Researcher: A binder here faces strands and loops that mix hydrophobic side chains with charged ones, so it must cover the former without stranding the latter away from water. The target is an allene oxide cyclase barrel-like domain-containing protein from Streptomyces.

Target sequence: MSDVGGRSCQVIHVESEELTTQCLITIELERGSLTMQSLWSGRTSSLDMAVTGGTGVYGNARGTARYWDIATPDERLRAEILR

Starting nanobody, numbered sequentially along its chain: QVQLQESGGGLVQPGGSLRLSCAASGFTSGIFLMSWVRQAPGEGREWVSSINIIFGIKYYDDSVKGRFTIARDNVKNTLYLLMDSLKSDDTAVYYCTTNKLDVEKGELKKVWGQGTQVTVSS

Here is the predicted structure of the unmutated complex.
Amino acid sequence: MSDVGGRSCQVIHVESEELTTQCLITIELERGSLTMQSLWSGRTSSLDMAVTGGTGVYGNARGTARYWDIATPDERLRAEILR
Amino acid sequence: QVQLQESGGGLVQPGGSLRLSCAASGFTSGIFLMSWVRQAPGEGREWVSSINIIFGIKYYDDSVKGRFTIARDNVKNTLYLLMDSLKSDDTAVYYCTTNKLDVEKGELKKVWGQGTQVTVSS
């Protein structure tokens, strides 16, 4: 048995060799799916992501997630997901 | 729930190589980070390497950088640790871990495998 999820990160802007990417993340769950997206420049150790929707029981999902200490062993995430 | 099963450990001479595998099964969606952590007898747990699933970024402890390589096969949901130039200090039980989103609590929860023994001895 396996779950399927996906992510896609695409360069949307290049300025002086600094890349800005937009990432879309789909998380398959037992009772539906969630979508999240973010804009990331690679310059920060933290990142805010938007919860933009979902399917199934998450069809009306909205919210935010904050991701800390990216690129360290102490990575953490906190999400507030409103359904 | 996600289940983690490590394999590939064994006895090897200094300078040798091993490839560890960690198969993830069950409800594996929502995994943000996969890691290797090791523990020598009588010691605390020591983080070795991680791969961030969201951004594809790999991280290594300084003690293994240049010798170990973390890799993931997305199709098989399998995490690897390729260990080269092994030293006696690398002797430990190696655990695979995941940080998986707990939607109800809005936070990452860590899940551990059972571990695989790596012994480097002359």
């Amino acid at each position: 048995m396996s779950d399927v999820g996906g992510r896609s990160c695409q360069v949307i802007h290049v300025e002086s060799e600094e890349l800005t990417t937009q990432c879309l993340i789909t998380i398959e769950l037992e009772r539906g799916s969630l979508t999240m997206q973010s804009l990331w420049s690679g310059r920060t150790s933290s990142l805010d992501m938007a919860v933009t929707g979902g399917t199934g029981v998450y069809g009306n999902a909205r919210g935010t997630a904050r991701y800390w200490d990216i690129a360290t062993p102490d990575e953490r995430l906190r999400a507030e997901i409103l359904r | 729930q996600v289940q983690l099963q490590e394999s590939g450990g064994g006895l090897v001479q200094p300078g040798g190589s091993l490839r560890l595998s960690c198969a993830a099964s069950g409800f594996t969606s929502g995994i943000f980070l996969m890691s290797w952590v090791r523990q020598a007898p009588g010691e605390g747990r020591e983080w070795v390497s991680s791969i961030n699933i969201i951004f594809g970024i790999k991280y290594y402890d300084d003690s293994v950088k240049g010798r170990f390589t973390i890799a993931r096969d997305n199709v098989k949901n399998t995490l690897y640790l390729l260990m080269d130039s092994l030293k006696s200090d690398d002797t430990a039980v190696y655990y695979c871990t995941t940080n998986k989103l707990d939607v109800e609590k809005g936070e990452l929860k860590k899940v551990w495998g059972q571990g695989t023994q790596v012994t480097v001895s002359s």

Modeller: All structures and outcomes are computed, not measured, with each effect taken from a comparison of predicted interfaces. Residues are the nanobody's unless I assign them to the target.

Researcher: What do G56D in CDR2 and K105E in CDR3 do?

Modeller: The pair is predicted to strengthen binding and becomes the running best. Position 56 only grazes target R7 before and after, and 105 has no stable partner. The added negative charge might suit the target's arginines, but the contacts do not explain the gain.

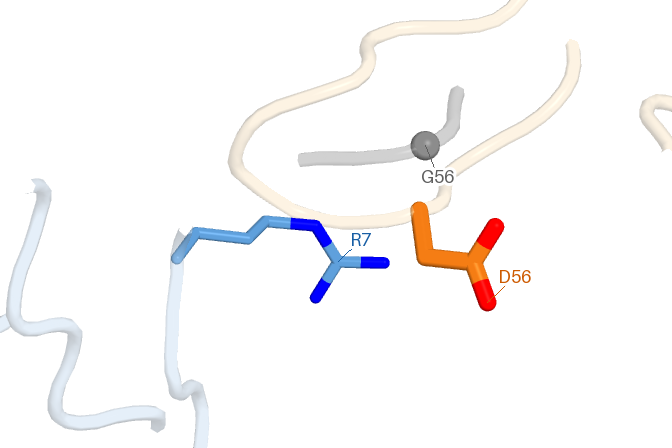
G56D beside target R7, with the old side chain gray, the new one orange and target residues blue. These views use one predicted model apiece and draw its polar contacts as dashes; a bond that most other predictions lack is treated as absent in the text.

Researcher: And G106D, in CDR3?

Modeller: It scores far below the running best. G106 makes a backbone-to-backbone hydrogen bond with target A79, whereas this candidate cannot be placed reliably. Glycine, lacking a side chain, probably allows a close approach to that strand.

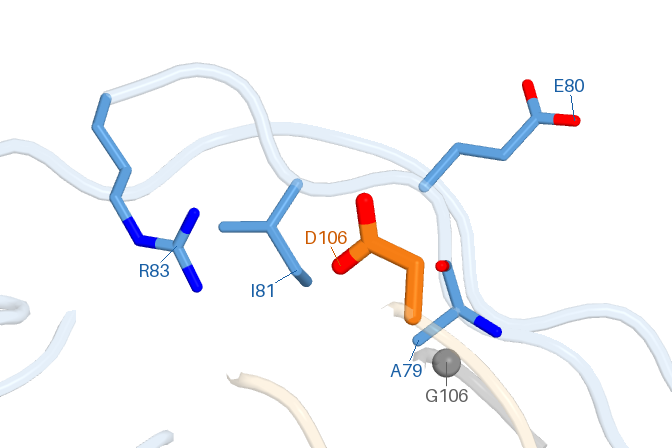
G106D with target A79, E80, I81 and R83.

Researcher: How about F32Q in CDR1 with I53V in CDR2?

Modeller: Predicted affinity is much lower. F32 rests against target Y67 and L77, and I53's backbone bonds to target R7. With no dependable new pose, I can only suspect that polar glutamine suits that hydrophobic patch poorly.

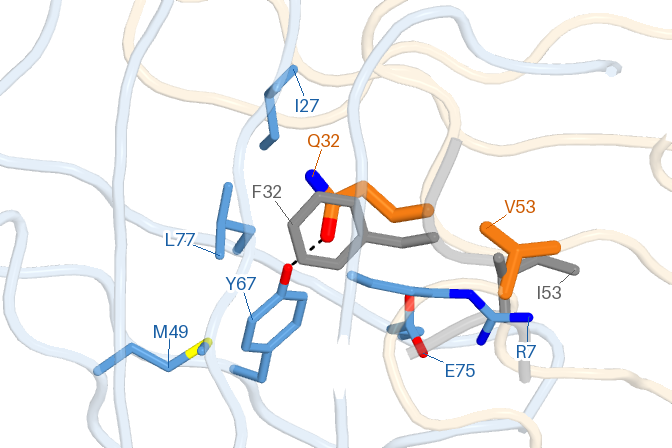
F32Q and I53V near target R7, Y67 and L77.

Researcher: F55G and Y59I, both in CDR2?

Modeller: Predicted binding is reduced. Glycine gives up F55's packing against target C23, W40, L47 and Y67, while isoleucine only brushes target A71, which Y59 covers. Either loss could matter.

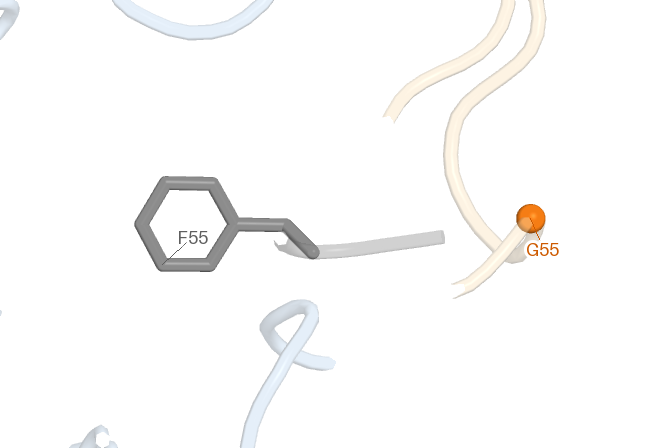
F55G, with the old binder laid onto the new pose.

Researcher: What happens with G106S and L108G in CDR3?

Modeller: They are predicted to weaken binding. The backbone bond to target A79 goes, as does L108's packing along target E75, R76 and L77. Neither new residue finds a lasting partner, and the nanobody shifts, suggesting that this stretch holds it in position.

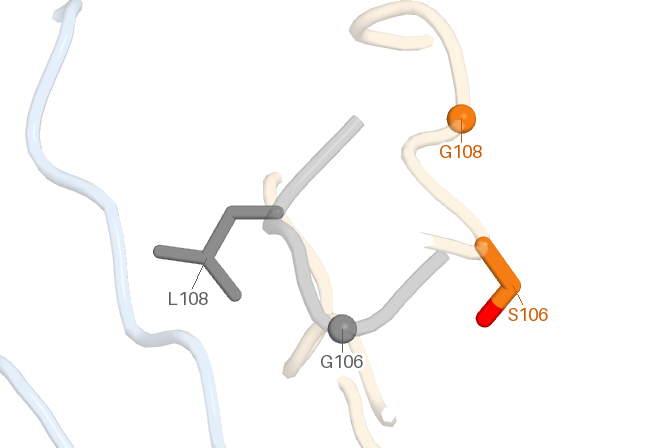
L108G and G106S, with the old binder overlaid on the new pose.

Researcher: And F32H alone?

Modeller: It scores below the running best. Histidine keeps target Y67 but trades target L77 for A71, and N52 loses its hydrogen bond to target Y67. A more polar ring seems a poorer fit here.

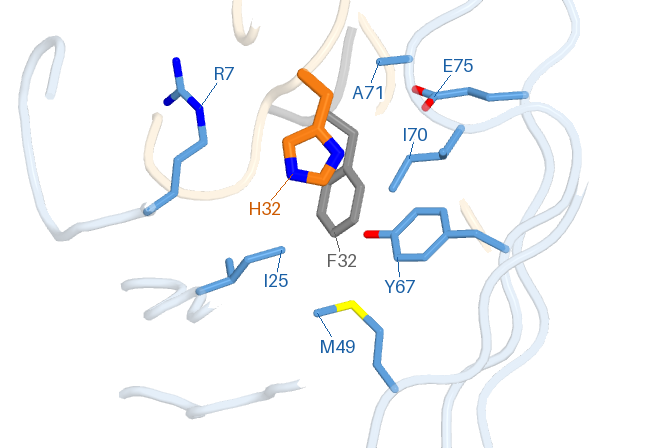
F32H near target Y67, I70, A71 and E75.

Researcher: What about G106D together with its neighbour E107D?

Modeller: Predicted affinity is lower. The pose moves, losing G106's bond to target A79 and E107's faint contact with target L77. The contacts leave unclear why the drop is smaller than for G106D alone.

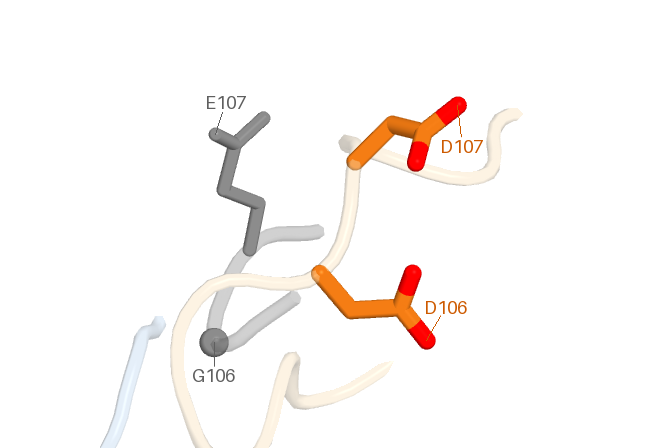
G106D and E107D, with the old binder laid onto the new pose.

Researcher: L108Y by itself?

Modeller: Predicted binding is reduced. Tyrosine does not take over leucine's place on target E75, R76 and L77. The nanobody shifts and even the unchanged G106 loses target A79, so the larger ring may unseat the loop.

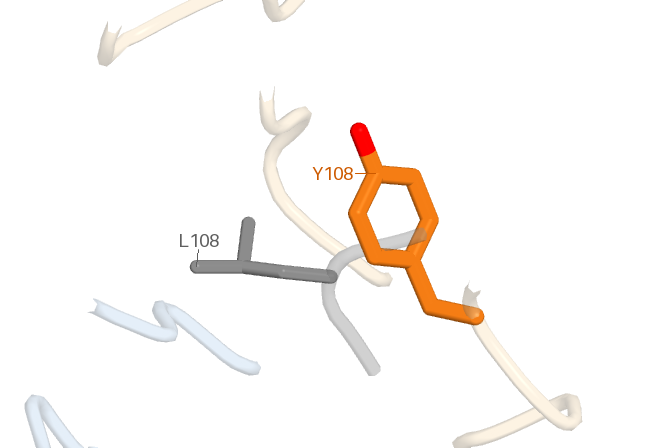
L108Y, with the old binder superimposed on the new pose.

Researcher: How does F32Y with Y59I fare?

Modeller: This candidate scores far below the running best. No trustworthy pose shows what becomes of F32's packing on target Y67 and L77, or Y59's on target A71. Burying a hydroxyl at 32 could be costly, but Y59I may contribute too.

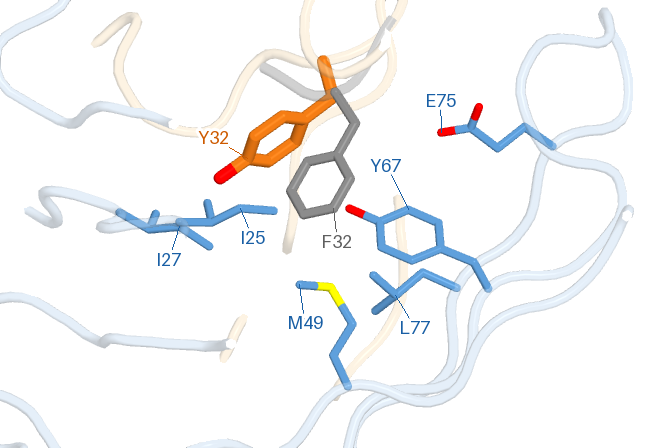
F32Y near target I27, Y67 and L77.

Researcher: And G106S with L108I?

Modeller: The pair is predicted to weaken binding. In a shifted pose, serine lacks the bond to target A79, and isoleucine retains only target R76 among leucine's partners. Its branching near the backbone may fit less well, though the effects cannot be separated.

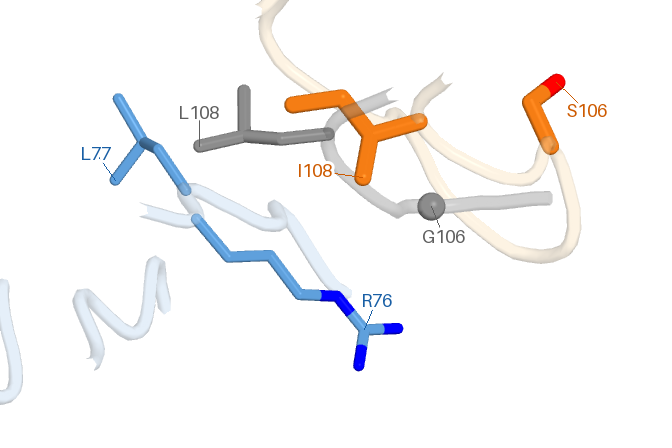
L108I and G106S by target R76 and L77, with the old binder laid onto the new pose.

Researcher: What does L33T do in CDR1?

Modeller: Predicted affinity is much higher, and the replacement joins the running best. Leucine merely lies against target E75, while threonine keeps that contact and hydrogen-bonds to target E75 and Y67. S50 also gains a bond to the backbone of target A71. A small hydroxyl-bearing side chain plausibly compensates a carboxylate for lost water, which leucine cannot do.

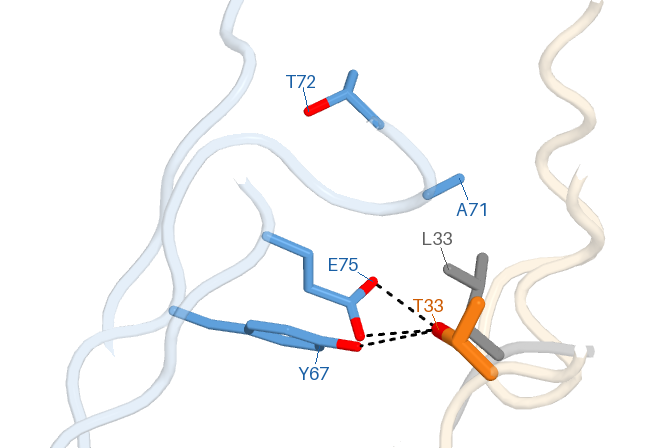
L33T with target Y67, A71, T72 and E75.

Researcher: G30A in CDR1 with L101V in CDR3?

Modeller: Predicted binding is essentially unchanged, so neither is kept. Position 30 still skims target I27. Valine settles against that same residue, where leucine only grazes it and target L77, but contacts elsewhere are both gained and lost.

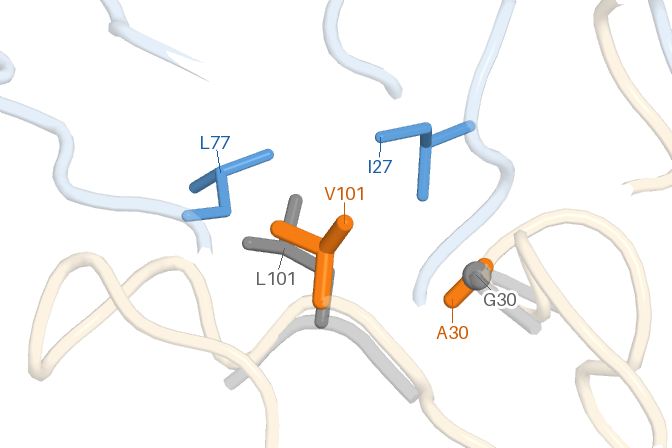
L101V and G30A with target I27 and L77.

Researcher: What about T28I and F32L in CDR1?

Modeller: This candidate scores above the running best, and both replacements carry forward. Position 28 stays marginal, near target V4. L32 keeps target I27 and Y67 while releasing L77, and G30 gains a backbone bond to target E28 as S29 loses its own. A smaller hydrophobic residue may let the loop resettle, though neither replacement is isolated.

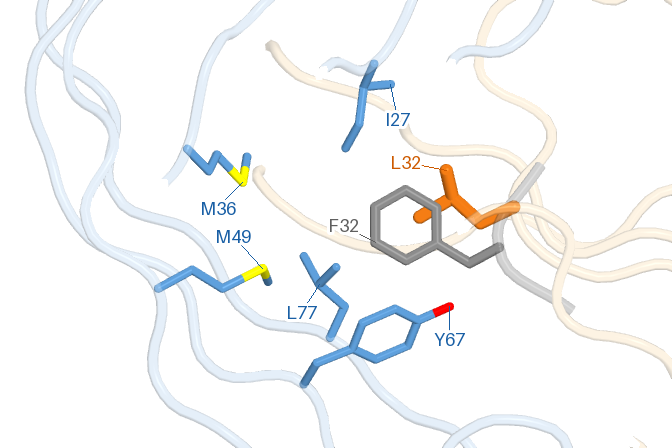
F32L near target I27, Y67 and L77.

Researcher: And S50N in CDR2?

Modeller: It scores about level, and serine stays. Both residues contact target A71 and hydrogen-bond to its backbone, so they appear to do the same job.

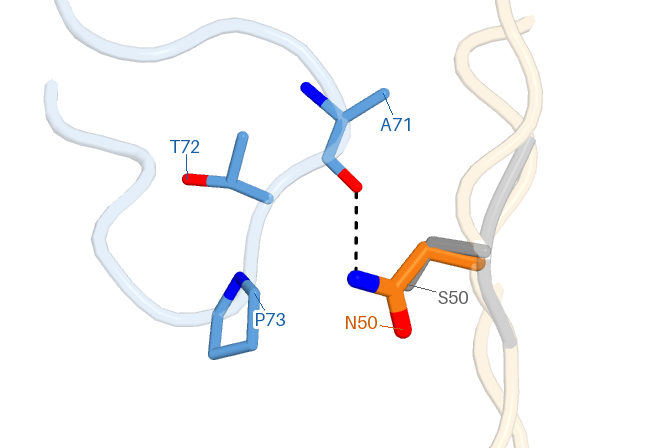
S50N with target A71, T72 and P73.

Researcher: T33Y with L101W?

Modeller: Predicted binding is greatly reduced. T33 bonds to target E75 and L101 lies against target I27, but this candidate has no credible placement. Either large ring might overcrowd the interface.

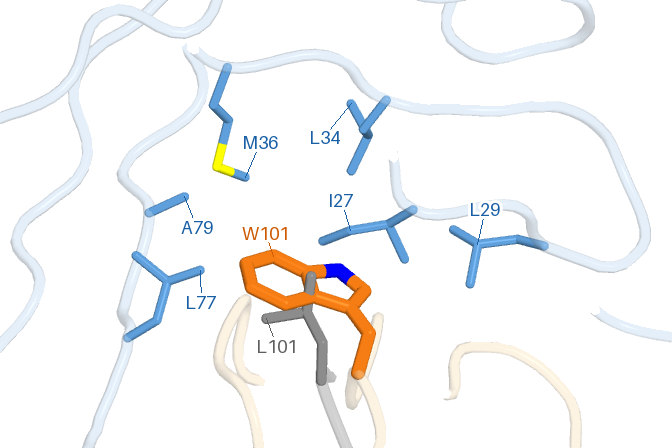
L101W near target I27, L34, L77 and A79.

Researcher: How about G30S with I54M in CDR2?

Modeller: Predicted affinity is lower. Serine loses G30's backbone bond to target E28. Position 54 leaves target G5 and G6 for target I25, M49 and Y67, adding a backbone bond to target R7. Those gains apparently fail to offset the losses, which include L32's contact with target I27.

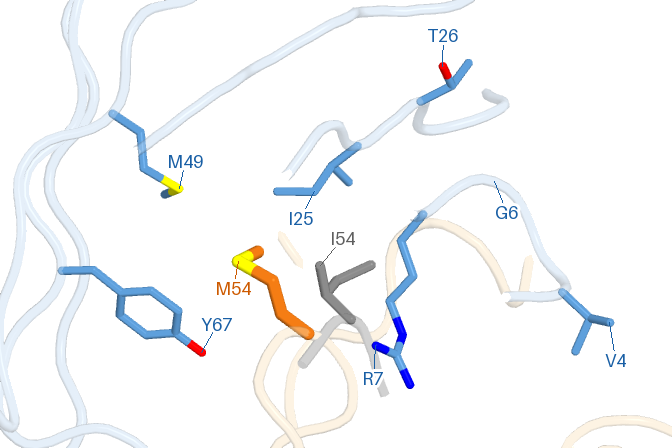
I54M near target R7, I25, M49 and Y67.

Researcher: N99D and L101T, in CDR3?

Modeller: They are predicted to weaken binding sharply, and the pose becomes uncertain. N99 hydrogen-bonds to target E75, which aspartate would probably repel. Threonine may also suit target I27 less well than leucine does.

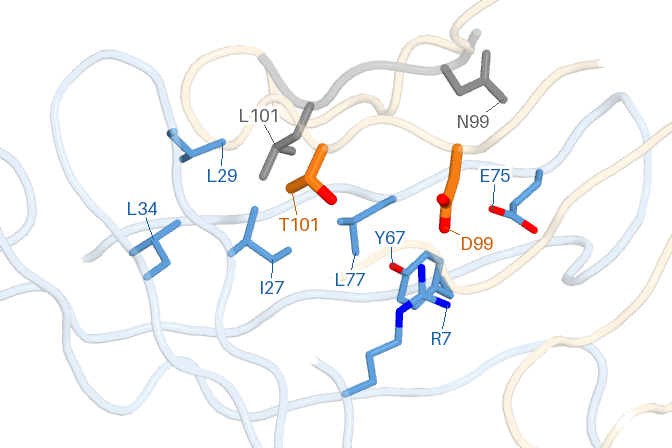
L101T and N99D near target I27, E75 and L77.

Researcher: What about Y59L with L101F?

Modeller: Predicted affinity is about the same, and the running best stands. F101 reaches beyond target I27 to L34, L77, A79 and I81. Meanwhile, position 59 loses target P73, and I57 loses target W40 and I70, so the changes may cancel.

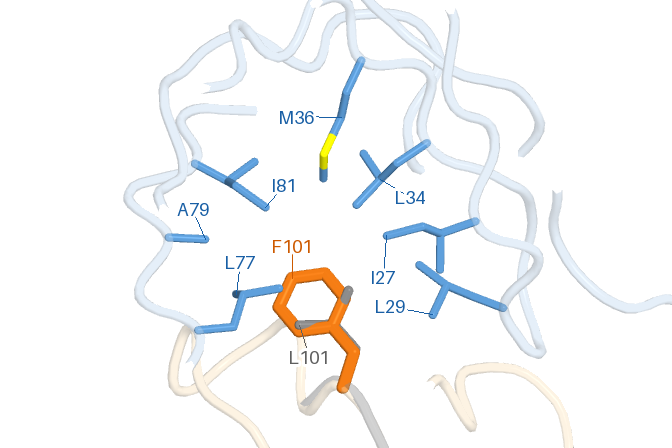
L101F near target I27, L34, L77, A79 and I81.

Researcher: And S29L in CDR1 with K58I in CDR2?

Modeller: Predicted binding is roughly unchanged, so neither is adopted. Serine contacts target L29, and leucine adds target V4, E28 and E30, with a backbone bond to E30. Position 58 has no stable partner either way. The contacts do not explain why this brings no gain.

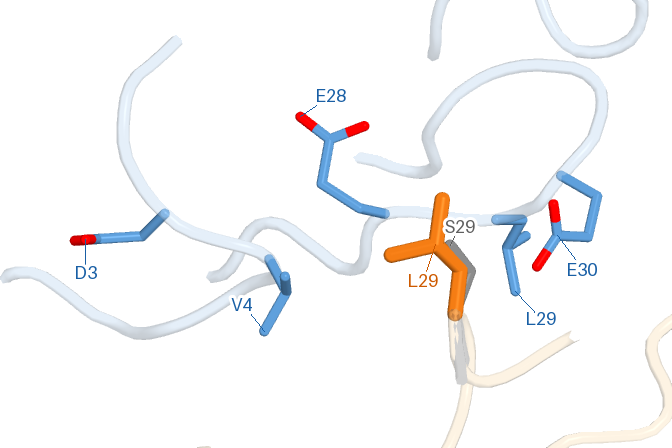
S29L with target D3, V4, E28, L29 and E30.

Researcher: Which candidate ranks highest overall?

Modeller: The one carrying T28I, F32L, L33T, G56D and K105E. It scores far above the start, and its interface is predicted with confidence.

Its sequence: QVQLQESGGGLVQPGGSLRLSCAASGFISGILTMSWVRQAPGEGREWVSSINIIFDIKYYDDSVKGRFTIARDNVKNTLYLLMDSLKSDDTAVYYCTTNKLDVEEGELKKVWGQGTQVTVSS

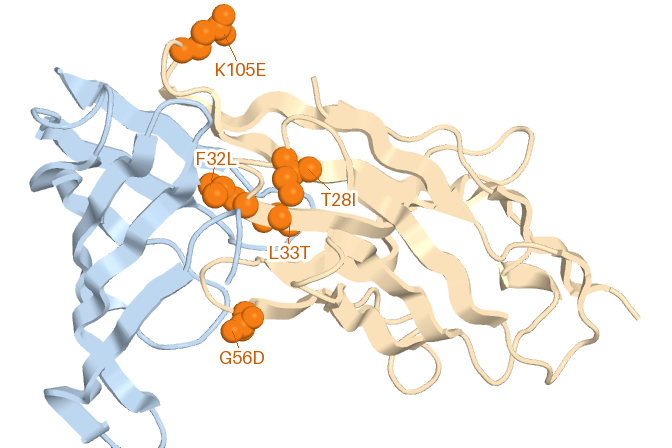
The whole final complex, with the target pale blue, the binder pale orange and side chains that differ from the start as orange spheres.

Researcher: So what does this target want from a binder?

Modeller: The predictions favor compact hydrogen-bond donors facing target E75, most clearly T33, alongside N99. Serine or asparagine serves at 50. They favor hydrophobic cover elsewhere: L32 on target I27 and Y67, F55 around target W40 and L47, and L108 along target E75 to L77. They also favor glycine at 106, and less certainly at 30, where the backbone itself bonds to target strands.

They disfavor histidine at 32, aspartate at 106 and tyrosine at 108. Paired replacements also caution against other polar residues at 32, a large ring at 33, an acid at 99, and stripping the side chain from 55 or 108. Extra packing at 29 or 101 brings no predicted gain in the pairs tried, so matching the local chemistry and preserving backbone bonds appear to count for more.